# Substitutions in a minibinder against a bacterial DUF1934 domain-containing protein

Target sequence: MTEDILISVKGFHTLENTEDDQEIEVFSAGKYYFKNGKHYILYEEQAEDSAEIIKSRITLKDGCLEVRKTGPVHSQMTFEQDRKNMSWYNTPFGDLMAGIRVTDMHVTEDENLLAIQVKYQLEVNYEHIADSKIEIRVMAKDSGLFRLD

Starting binder, 82 residues: SKEEETRRRAQNNVDLLKQAREKLRKMKKLSKQGKETLKQIEELLEEFEKAGDILKFWSKNPVQVKSAVLNIVDLAFGLKKN

Predicted starting complex, target first:
Amino acid sequence: MTEDILISVKGFHTLENTEDDQEIEVFSAGKYYFKNGKHYILYEEQAEDSAEIIKSRITLKDGCLEVRKTGPVHSQMTFEQDRKNMSWYNTPFGDLMAGIRVTDMHVTEDENLLAIQVKYQLEVNYEHIADSKIEIRVMAKDSGLFRLD
Amino acid sequence: SKEEETRRRAQNNVDLLKQAREKLRKMKKLSKQGKETLKQIEELLEEFEKAGDILKFWSKNPVQVKSAVLNIVDLAFGLKKN
Repeated sequence: MTEDILISVKGFHTLENTEDDQEIEVFSAGKYYFKNGKHYILYEEQAEDSAEIIKSRITLKDGCLEVRKTGPVHSQMTFEQDRKNMSWYNTPFGDLMAGIRVTDMHVTEDENLLAIQVKYQLEVNYEHIADSKIEIRVMAKDSGLFRLD
Repeated sequence: SKEEETRRRAQNNVDLLKQAREKLRKMKKLSKQGKETLKQIEELLEEFEKAGDILKFWSKNPVQVKSAVLNIVDLAFGLKKN
């Protein structure tokens, strides 16, 4: 994996009594590091309602995926198989407690690709909200995986 | 009791809707998603006030509340761009 990367993050949710899936995708350039058995993925996002920049860090080690955001938001989501992780969100829209119970995690790693898929149940303030999935693809820059003309 | 736990969890999420309403109202510029979420929240909080009881409100509106809470989460993480 090169230090310069392209990252795709897709998220979707299924609400109770609805078949509407919400598909969310972030696509960005970023930086990749591997240190002490831990993958580090760093990228930036522009907050939709402002010109402010969210700094995002994704880490993966030993089946533990963490997504940390700083800037106009400050949050850390933790995804571990066989655990419910409680995370605090200080957001521009209010503060909330989220519970994340991972039901499936799959990681594929090649020289030019790191792909992570996580299925989980989302709770907010101890109430079940949605069944959710995140798909993360980290690709070496100039690998040809994003060649679109 | 089980009822008291349900009341507490429902109230906590209604309180989140109230917080989000106030913060969204104060923003200088809202995206289309932000405007739709604010409208959704305002309609739900009107229904909450009419119901006069958190459990009555929750029993009639569980999916609608969960949808609003999820939209707040998506706004907070910039996950929904439409």

All structures and binding outcomes here are computed predictions, not measurements.

## Trial 1: tyrosine in place of Gln19

Gln19, in the binder's first helix, hydrogen-bonds to the backbone of target Asp95. The predicted call on tyrosine here is reduced binding. The ring lies against target Phe93 and Gly94, but the hydrogen bond is gone, so the extra packing probably fails to repay it. Gln19 stays.

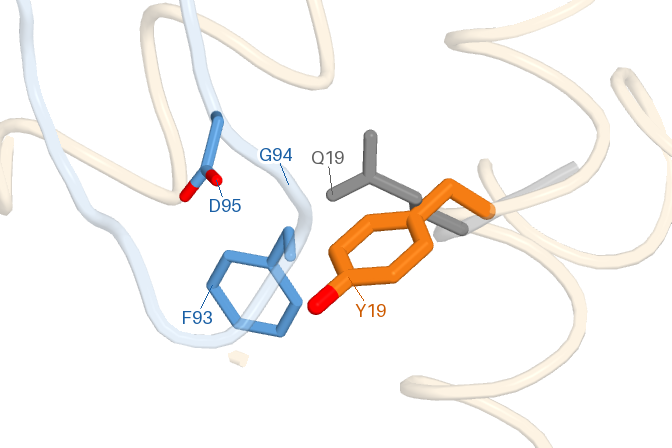
Tyrosine (orange) in place of Gln19 (gray), with target Phe93, Gly94 and Asp95 (blue). Each close-up shows one of several predicted models, with close polar atoms joined by dashes; the description keeps to bonds found in a majority of the models.

## Trial 2: leucine in place of Arg9 and Lys81, glycine in place of Ala20, glutamate in place of Asp74

In the binder's first helix, Arg9 packs against target Tyr126 and forms a salt bridge with target Glu127, while Ala20 bonds backbone to backbone with target Phe93. Binder Asp74 and Lys81 make little or no contact.

Relative to the best design so far, the predicted interaction is much weaker, and the set is dropped. Binder Leu9 and Gly20 only graze the target. Leucine cannot form the salt bridge and glycine tends to loosen helices, so either could contribute.

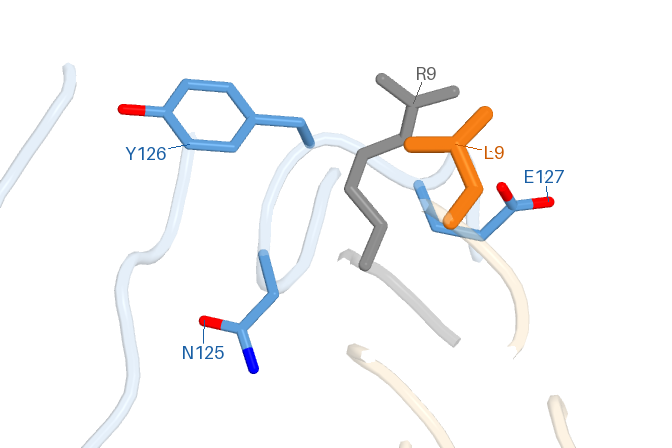
Leucine in place of Arg9, with target Asn125, Tyr126 and Glu127.

## Trial 3: serine in place of Ala20

Binder Ala20 holds the backbone of target Phe93 through its own backbone. The predicted summary for serine is an improvement, and it is carried forward. Ser20 hydrogen-bonds to that same backbone, and neighboring binder Gln19 gains contacts with target Gly94 and Asp95. A small hydroxyl probably suits this close approach, offering a bond with little added bulk.

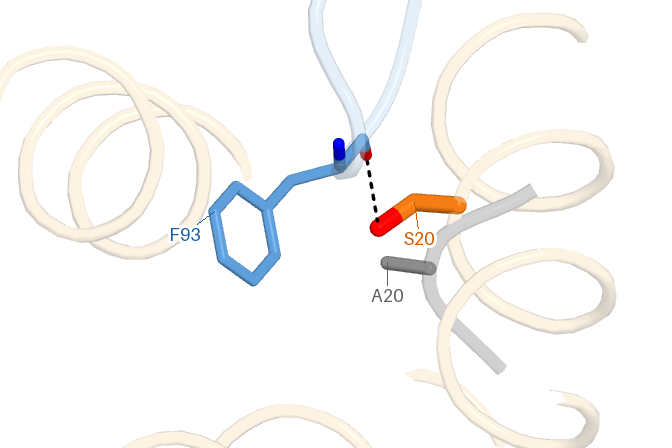
Serine in place of Ala20, with target Phe93.

## Trial 4: tryptophan in place of Lys66, methionine in place of Leu75

Both sit in the binder's third helix. Lys66 forms a salt bridge with target Glu127, bonds to the target's His128 backbone and packs against its Leu15 and Ile129. Leu75 rests on target Phe93.

According to the model, the pair sharply decreases binding, so neither is kept. Binder Met75 still meets target Phe93, while Trp66 lies against target Glu16 and Ile129 without lysine's polar bonds. Losing a positive charge among glutamates is a plausible cause, though methionine may share the blame.

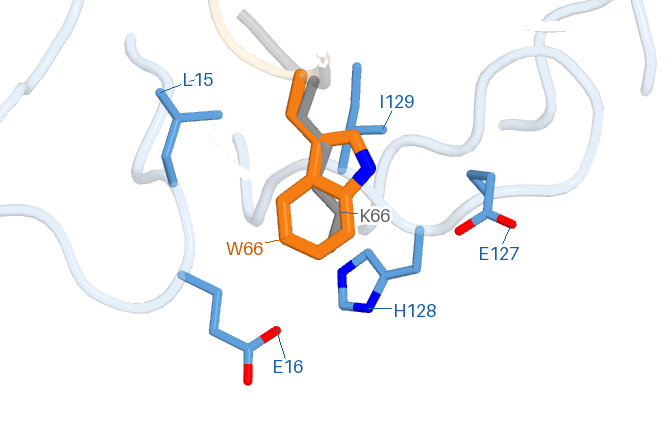
Tryptophan in place of Lys66, with target Leu15, Glu16, Glu127, His128 and Ile129.

## Trial 5: arginine in place of Met27

Met27, in a binder loop, packs against target Pro92 and Phe93. Arginine is predicted to do essentially nothing to binding. It retains the contact with target Phe93, perhaps because its long stem can stand in for methionine. Met27 stays.

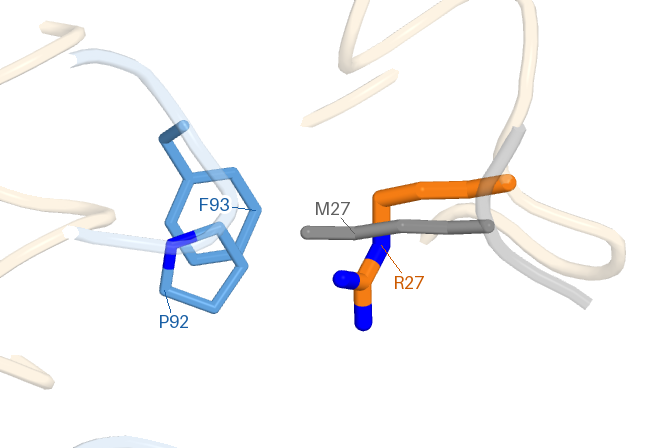
Arginine in place of Met27, with target Pro92 and Phe93.

## Trial 6: glutamine in place of Asn13, methionine in place of Leu79

Binder Asn13, in the first helix, hydrogen-bonds to target Asn125 and the target's Val124 backbone. Leu79, in the binder's tail, packs against target Met77 and Ile134 and bonds to the target's Gly11 backbone.

The modelled interaction becomes stronger, and both substitutions are carried forward. Binder Gln13 keeps the bond to target Val124 and reaches target Glu127, while Met79 stays on target Met77. Glutamine's extra length may help, but the contacts offer no clear explanation and neither change is tested alone.

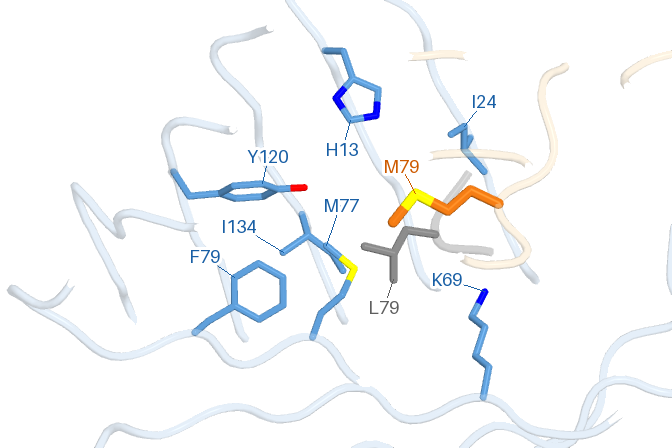
Methionine in place of Leu79, with target residues including His13, Ile24, Met77 and Ile134.

## Trial 7: glutamate in place of Lys23, lysine in place of Gln33, leucine in place of Phe77, arginine in place of Lys81

Binder Lys23, in the first helix, bonds to the target's Thr91 backbone and packs along its Pro92 to Gly94. Binder Phe77, in the third, sits against target Ser75, Met77 and Tyr89. Binder Gln33 and Lys81 only skim the surface.

In prediction this is a neutral change, and it is not adopted. Binder Glu23 loses the backbone bond, Leu77 preserves hydrophobic packing, and Arg81 gains a salt bridge with target Glu45. Gains and losses may cancel.

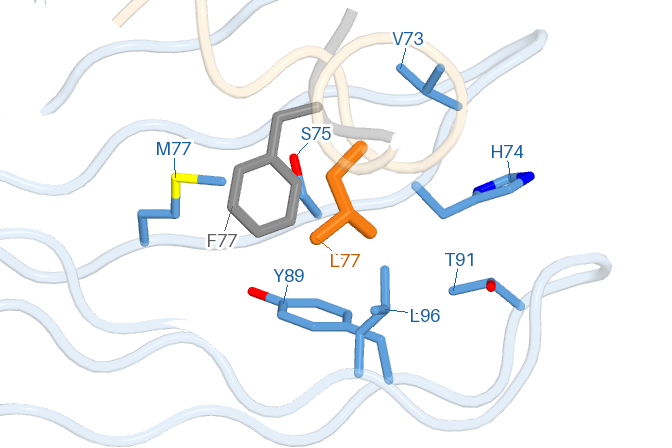
Leucine in place of Phe77, with target residues including Ser75, Met77, Tyr89 and Leu96.

## Trial 8: leucine in place of Val63, phenylalanine in place of Ile72, methionine in place of Val73, glutamate in place of Lys80

In the binder's third helix, Ile72 packs against target Phe93, while Val63 and Val73 make glancing contact. Lys80, in its tail, bonds to the target's Gln46 backbone.

The model has binding decreasing steeply, and the set is discarded. Binder Phe72 and Met73 both reach target Leu96, which binder Leu16 loses, while Glu80 lands beside the negative charge of target Glu48. Crowding and repulsion are both plausible causes.

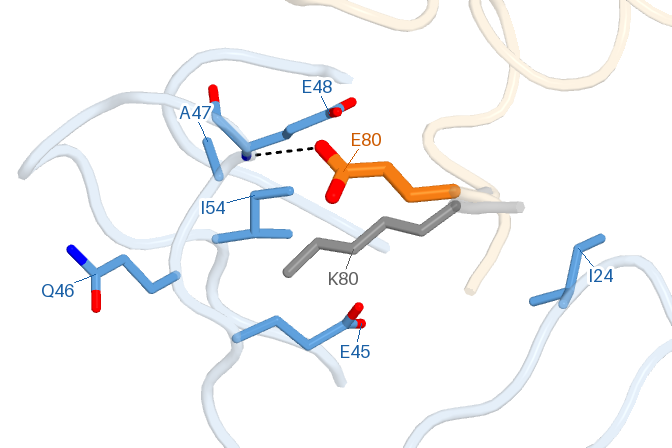
Glutamate in place of Lys80, with target residues including Glu45, Gln46 and Glu48.

## Trial 9: aspartate in place of Glu36

Glu36, in the binder's second helix, has no lasting contact with the target. The predicted call is no real effect on binding. Aspartate keeps the charge and also stays clear of the target, which probably explains the result. Glu36 stays.

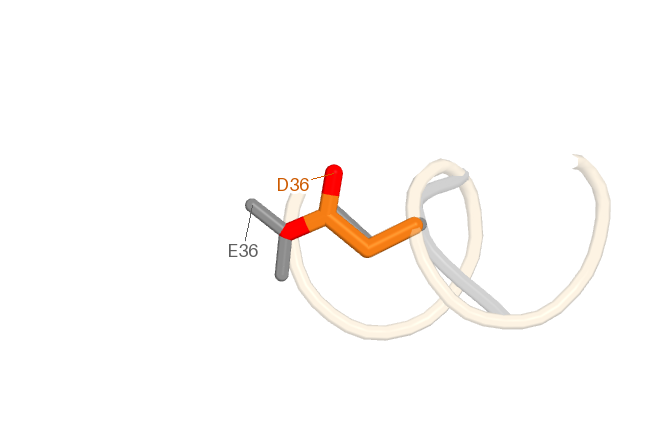
Aspartate in place of Glu36, with no target residue close enough to draw.

## Trial 10: arginine in place of Val69, valine in place of Leu75

In the binder's third helix, Val69 packs against target Val124 and Ile129, and Leu75 against target Phe93. The predicted interaction is far weaker than for the best design so far, and the pair is dropped. The model cannot place the binder reliably, so new contacts are unknown. Forcing a long, charged side chain onto a hydrophobic patch could be costly, as could shortening leucine.

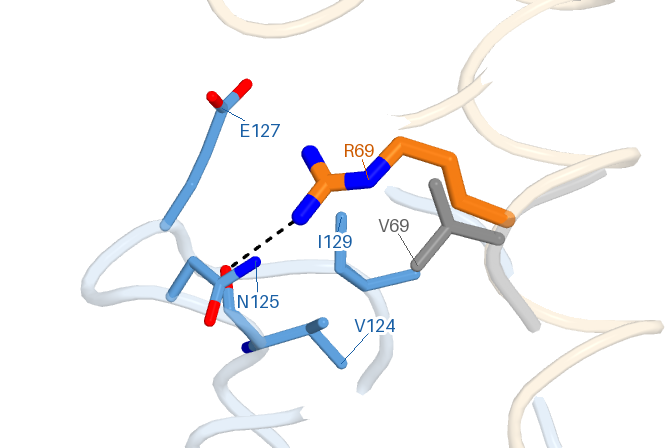
Arginine in place of Val69, with target Val124, Asn125, Glu127 and Ile129.

## Trial 11: isoleucine in place of Leu75

Here binder Leu75, which leans on target Phe93, changes alone. The predicted summary is a setback, so leucine stays. Isoleucine still touches that ring, but binder Ile72 loses it and binder Met27 loses target Pro92. Branching nearer the backbone may disturb the surrounding packing, suggesting that shape matters as well as hydrophobicity.

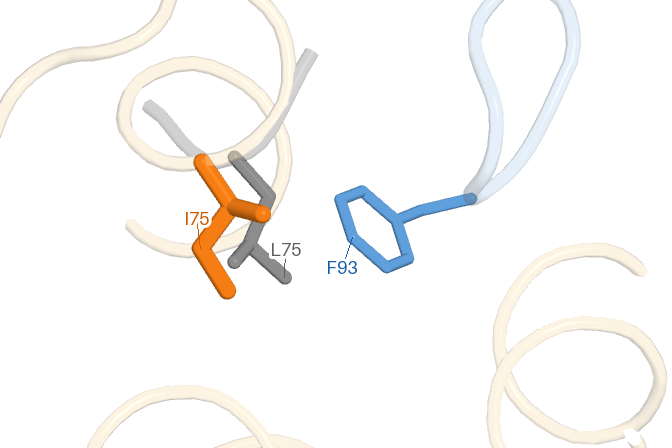
Isoleucine in place of Leu75, with target Phe93.

## Trial 12: histidine in place of Lys23, asparagine in place of Ala76

Binder Lys23 bonds to the target's Thr91 backbone and lines the adjoining loop, while Ala76, in the third helix, packs against the same threonine. According to the model, binding decreases, and neither substitution is kept. Binder His23 loses the bond, and Asn76 presses on target Thr91 and Phe93. Glutamate at position 23 also loses that bond in a neutral trial, so the larger, polar asparagine is a suspect, though an unproven one.

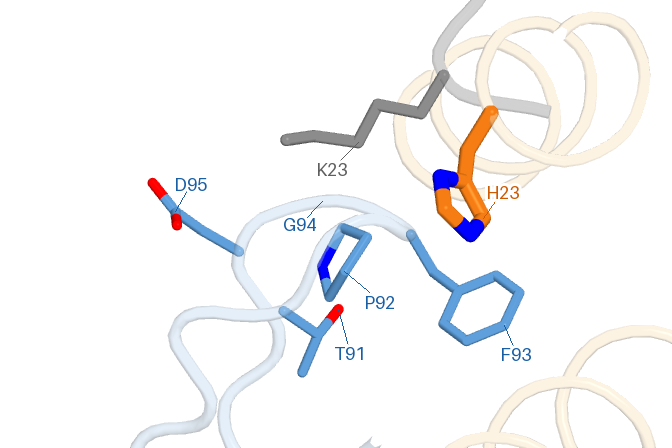
Histidine in place of Lys23, with target Thr91 through Asp95.

## Trial 13: glycine in place of Ser67, alanine in place of Gly78

Binder Ser67 brushes target Leu15, and Gly78, just past the third helix, bonds through its backbone to target Lys69. The pair is predicted to reduce binding and is dropped. Binder Ala78 loses that bond. Its methyl group may hinder the local backbone shape, or Gly67 may loosen the helix.

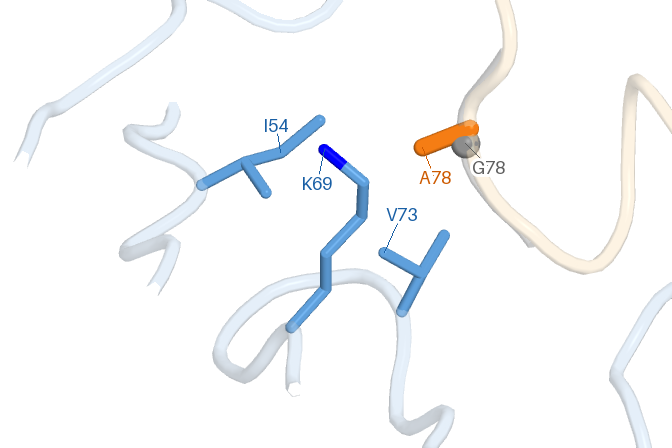
Alanine in place of Gly78, with target Ile54, Lys69 and Val73.

## Trial 14: asparagine in place of Gln13, tyrosine in place of Lys66, glutamate in place of Gly78, methionine in place of Lys81

Binder Gln13 bonds to the target's Val124 backbone, Lys66 to its Glu127 and His128, and Gly78 to its Lys69. Binder Lys81 only grazes target Ile24.

The modelled interaction is much weaker, and nothing is kept. Binder Asn13 and Tyr66 both hydrogen-bond to target Glu127, but the salt bridge and the bonds to target Val124 and His128 are gone. Binder Glu78 retains its backbone bond. As with tryptophan, an aromatic ring may be a poor replacement for Lys66, though that effect is not isolated.

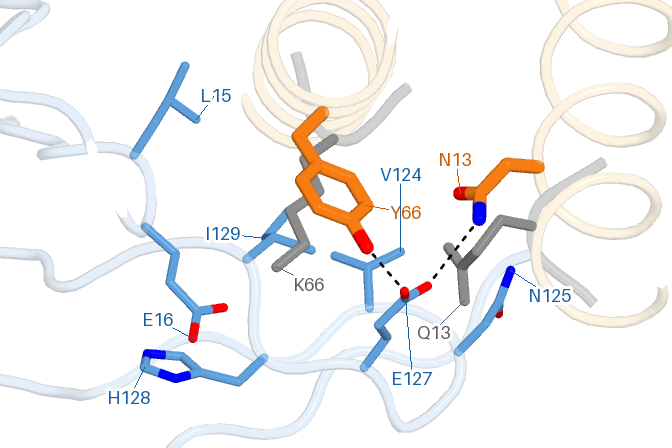
Tyrosine in place of Lys66 and asparagine in place of Gln13, with target residues including Val124, Glu127, His128 and Ile129.

## Trial 15: aspartate in place of Glu5, methionine in place of Leu17, alanine in place of Lys26, tyrosine in place of Asp74

Glu5, Leu17 and Lys26, in the binder's first helix, make no stable target contact. Asp74, in its third, hydrogen-bonds to target His13.

The predicted summary is an improvement, and the whole set is carried forward. Binder Tyr74 packs against target His13, Asp21 and Glu23 and hydrogen-bonds to that aspartate, while the other new residues stay off the target. Trading a negative charge for a hydroxyl-bearing ring plausibly suits this acidic loop, but the credit belongs to the set.

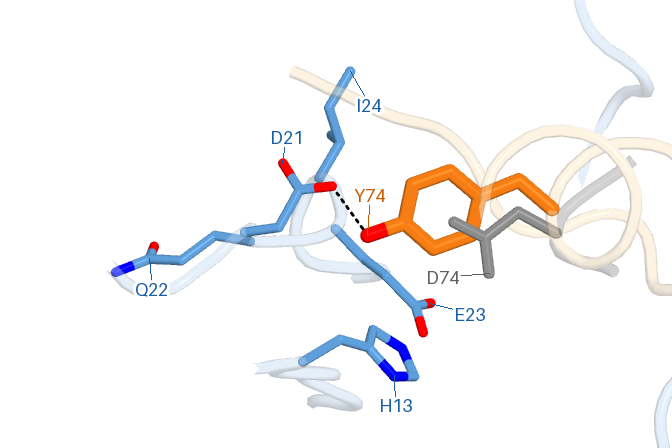
Tyrosine in place of Asp74, with target His13 and Asp21 through Ile24.

## Trial 16: phenylalanine in place of Leu70, leucine in place of Ile72

In the binder's third helix, Leu70 packs against target His13 and Leu15, and Ile72 now only skims target Phe93 and Leu96. In the model, binding decreases greatly, so the pair is dropped. Binder Phe70 additionally reaches target Leu122, Ile129 and Ala130, yet binder Asn12 and Gln13 lose packing. The ring may shift the binder, or Leu72 may alter how its helices fit together.

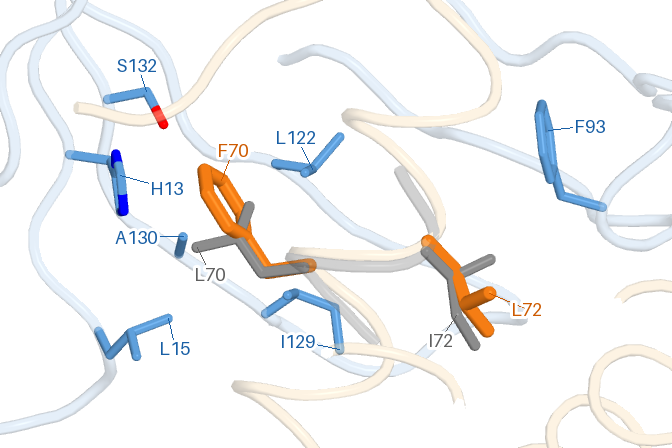
Phenylalanine in place of Leu70 and leucine in place of Ile72, with target residues including His13, Leu15, Phe93 and Ile129.

## Trial 17: leucine in place of Gln13, tyrosine in place of Lys32 and Lys80, isoleucine in place of Leu70

Binder Gln13 bonds to the target's Val124 backbone, Lys32 uses its own backbone to bond to target Asp49, and Leu70 packs against target His13 and Leu15. Binder Lys80 forms a salt bridge with target Glu45 and bonds to the backbones of target Ile24 and Gln46.

The predicted call is reduced binding, and the set is discarded. Binder Ile70 keeps its packing and Tyr32 bonds to target Glu48 instead, but Leu13 and Tyr80 offer only packing. Their lost polar bonds are a likely cost.

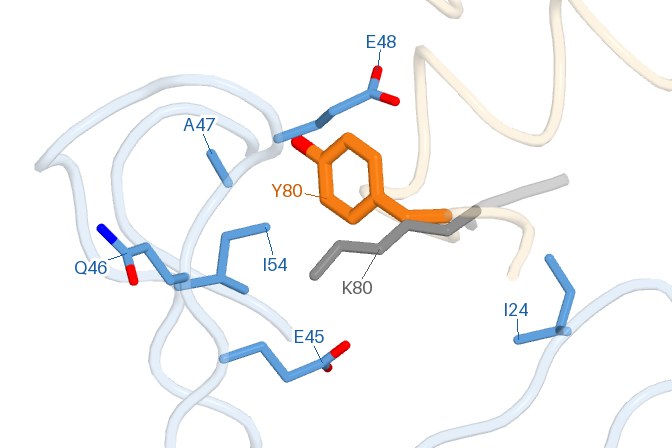
Tyrosine in place of Lys80, with target Ile24, Glu45 through Glu48, and Ile54.

## The best design and what the target wants

The best design comes from trial 15 and is predicted to bind far better than the starting one, with a confidently modelled interface. It carries Asp5, Gln13, Met17, Ser20, Ala26, Tyr74 and Met79.

Final sequence: SKEEDTRRRAQNQVDLMKQSREKLRAMKKLSKQGKETLKQIEELLEEFEKAGDILKFWSKNPVQVKSAVLNIVYLAFGMKKN

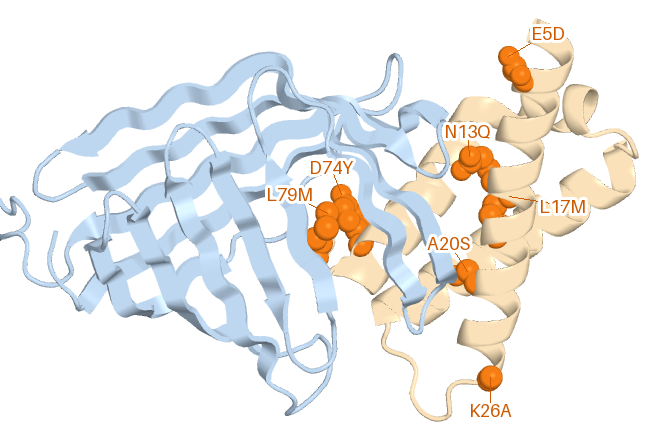
The final complex, with the target pale blue, the binder pale orange and side chains that differ from the start as orange spheres.

The predictions favor a close fit around target Phe93, with a small hydroxyl at binder position 20, glutamine at 19 and leucine at 75. These have the cleanest evidence, from single substitutions.

Combined substitutions suggest keeping positive binder side chains facing the target's glutamates: Arg9 and Lys66 at Glu127, and Lys80 at Glu45. They also favor binder Gln13 against the target's Val124 backbone and Tyr74 at its acidic loop. Binder Val69 and Leu70 appear to need modest hydrophobic side chains, position 77 a larger hydrophobic one, and positions 76 and 78 very small ones.

On these predictions, avoid trading hydrogen bonds or salt bridges for bulk, putting charge on the hydrophobic patch at target Val124 and Ile129, and bringing an acidic side chain up to target Glu48.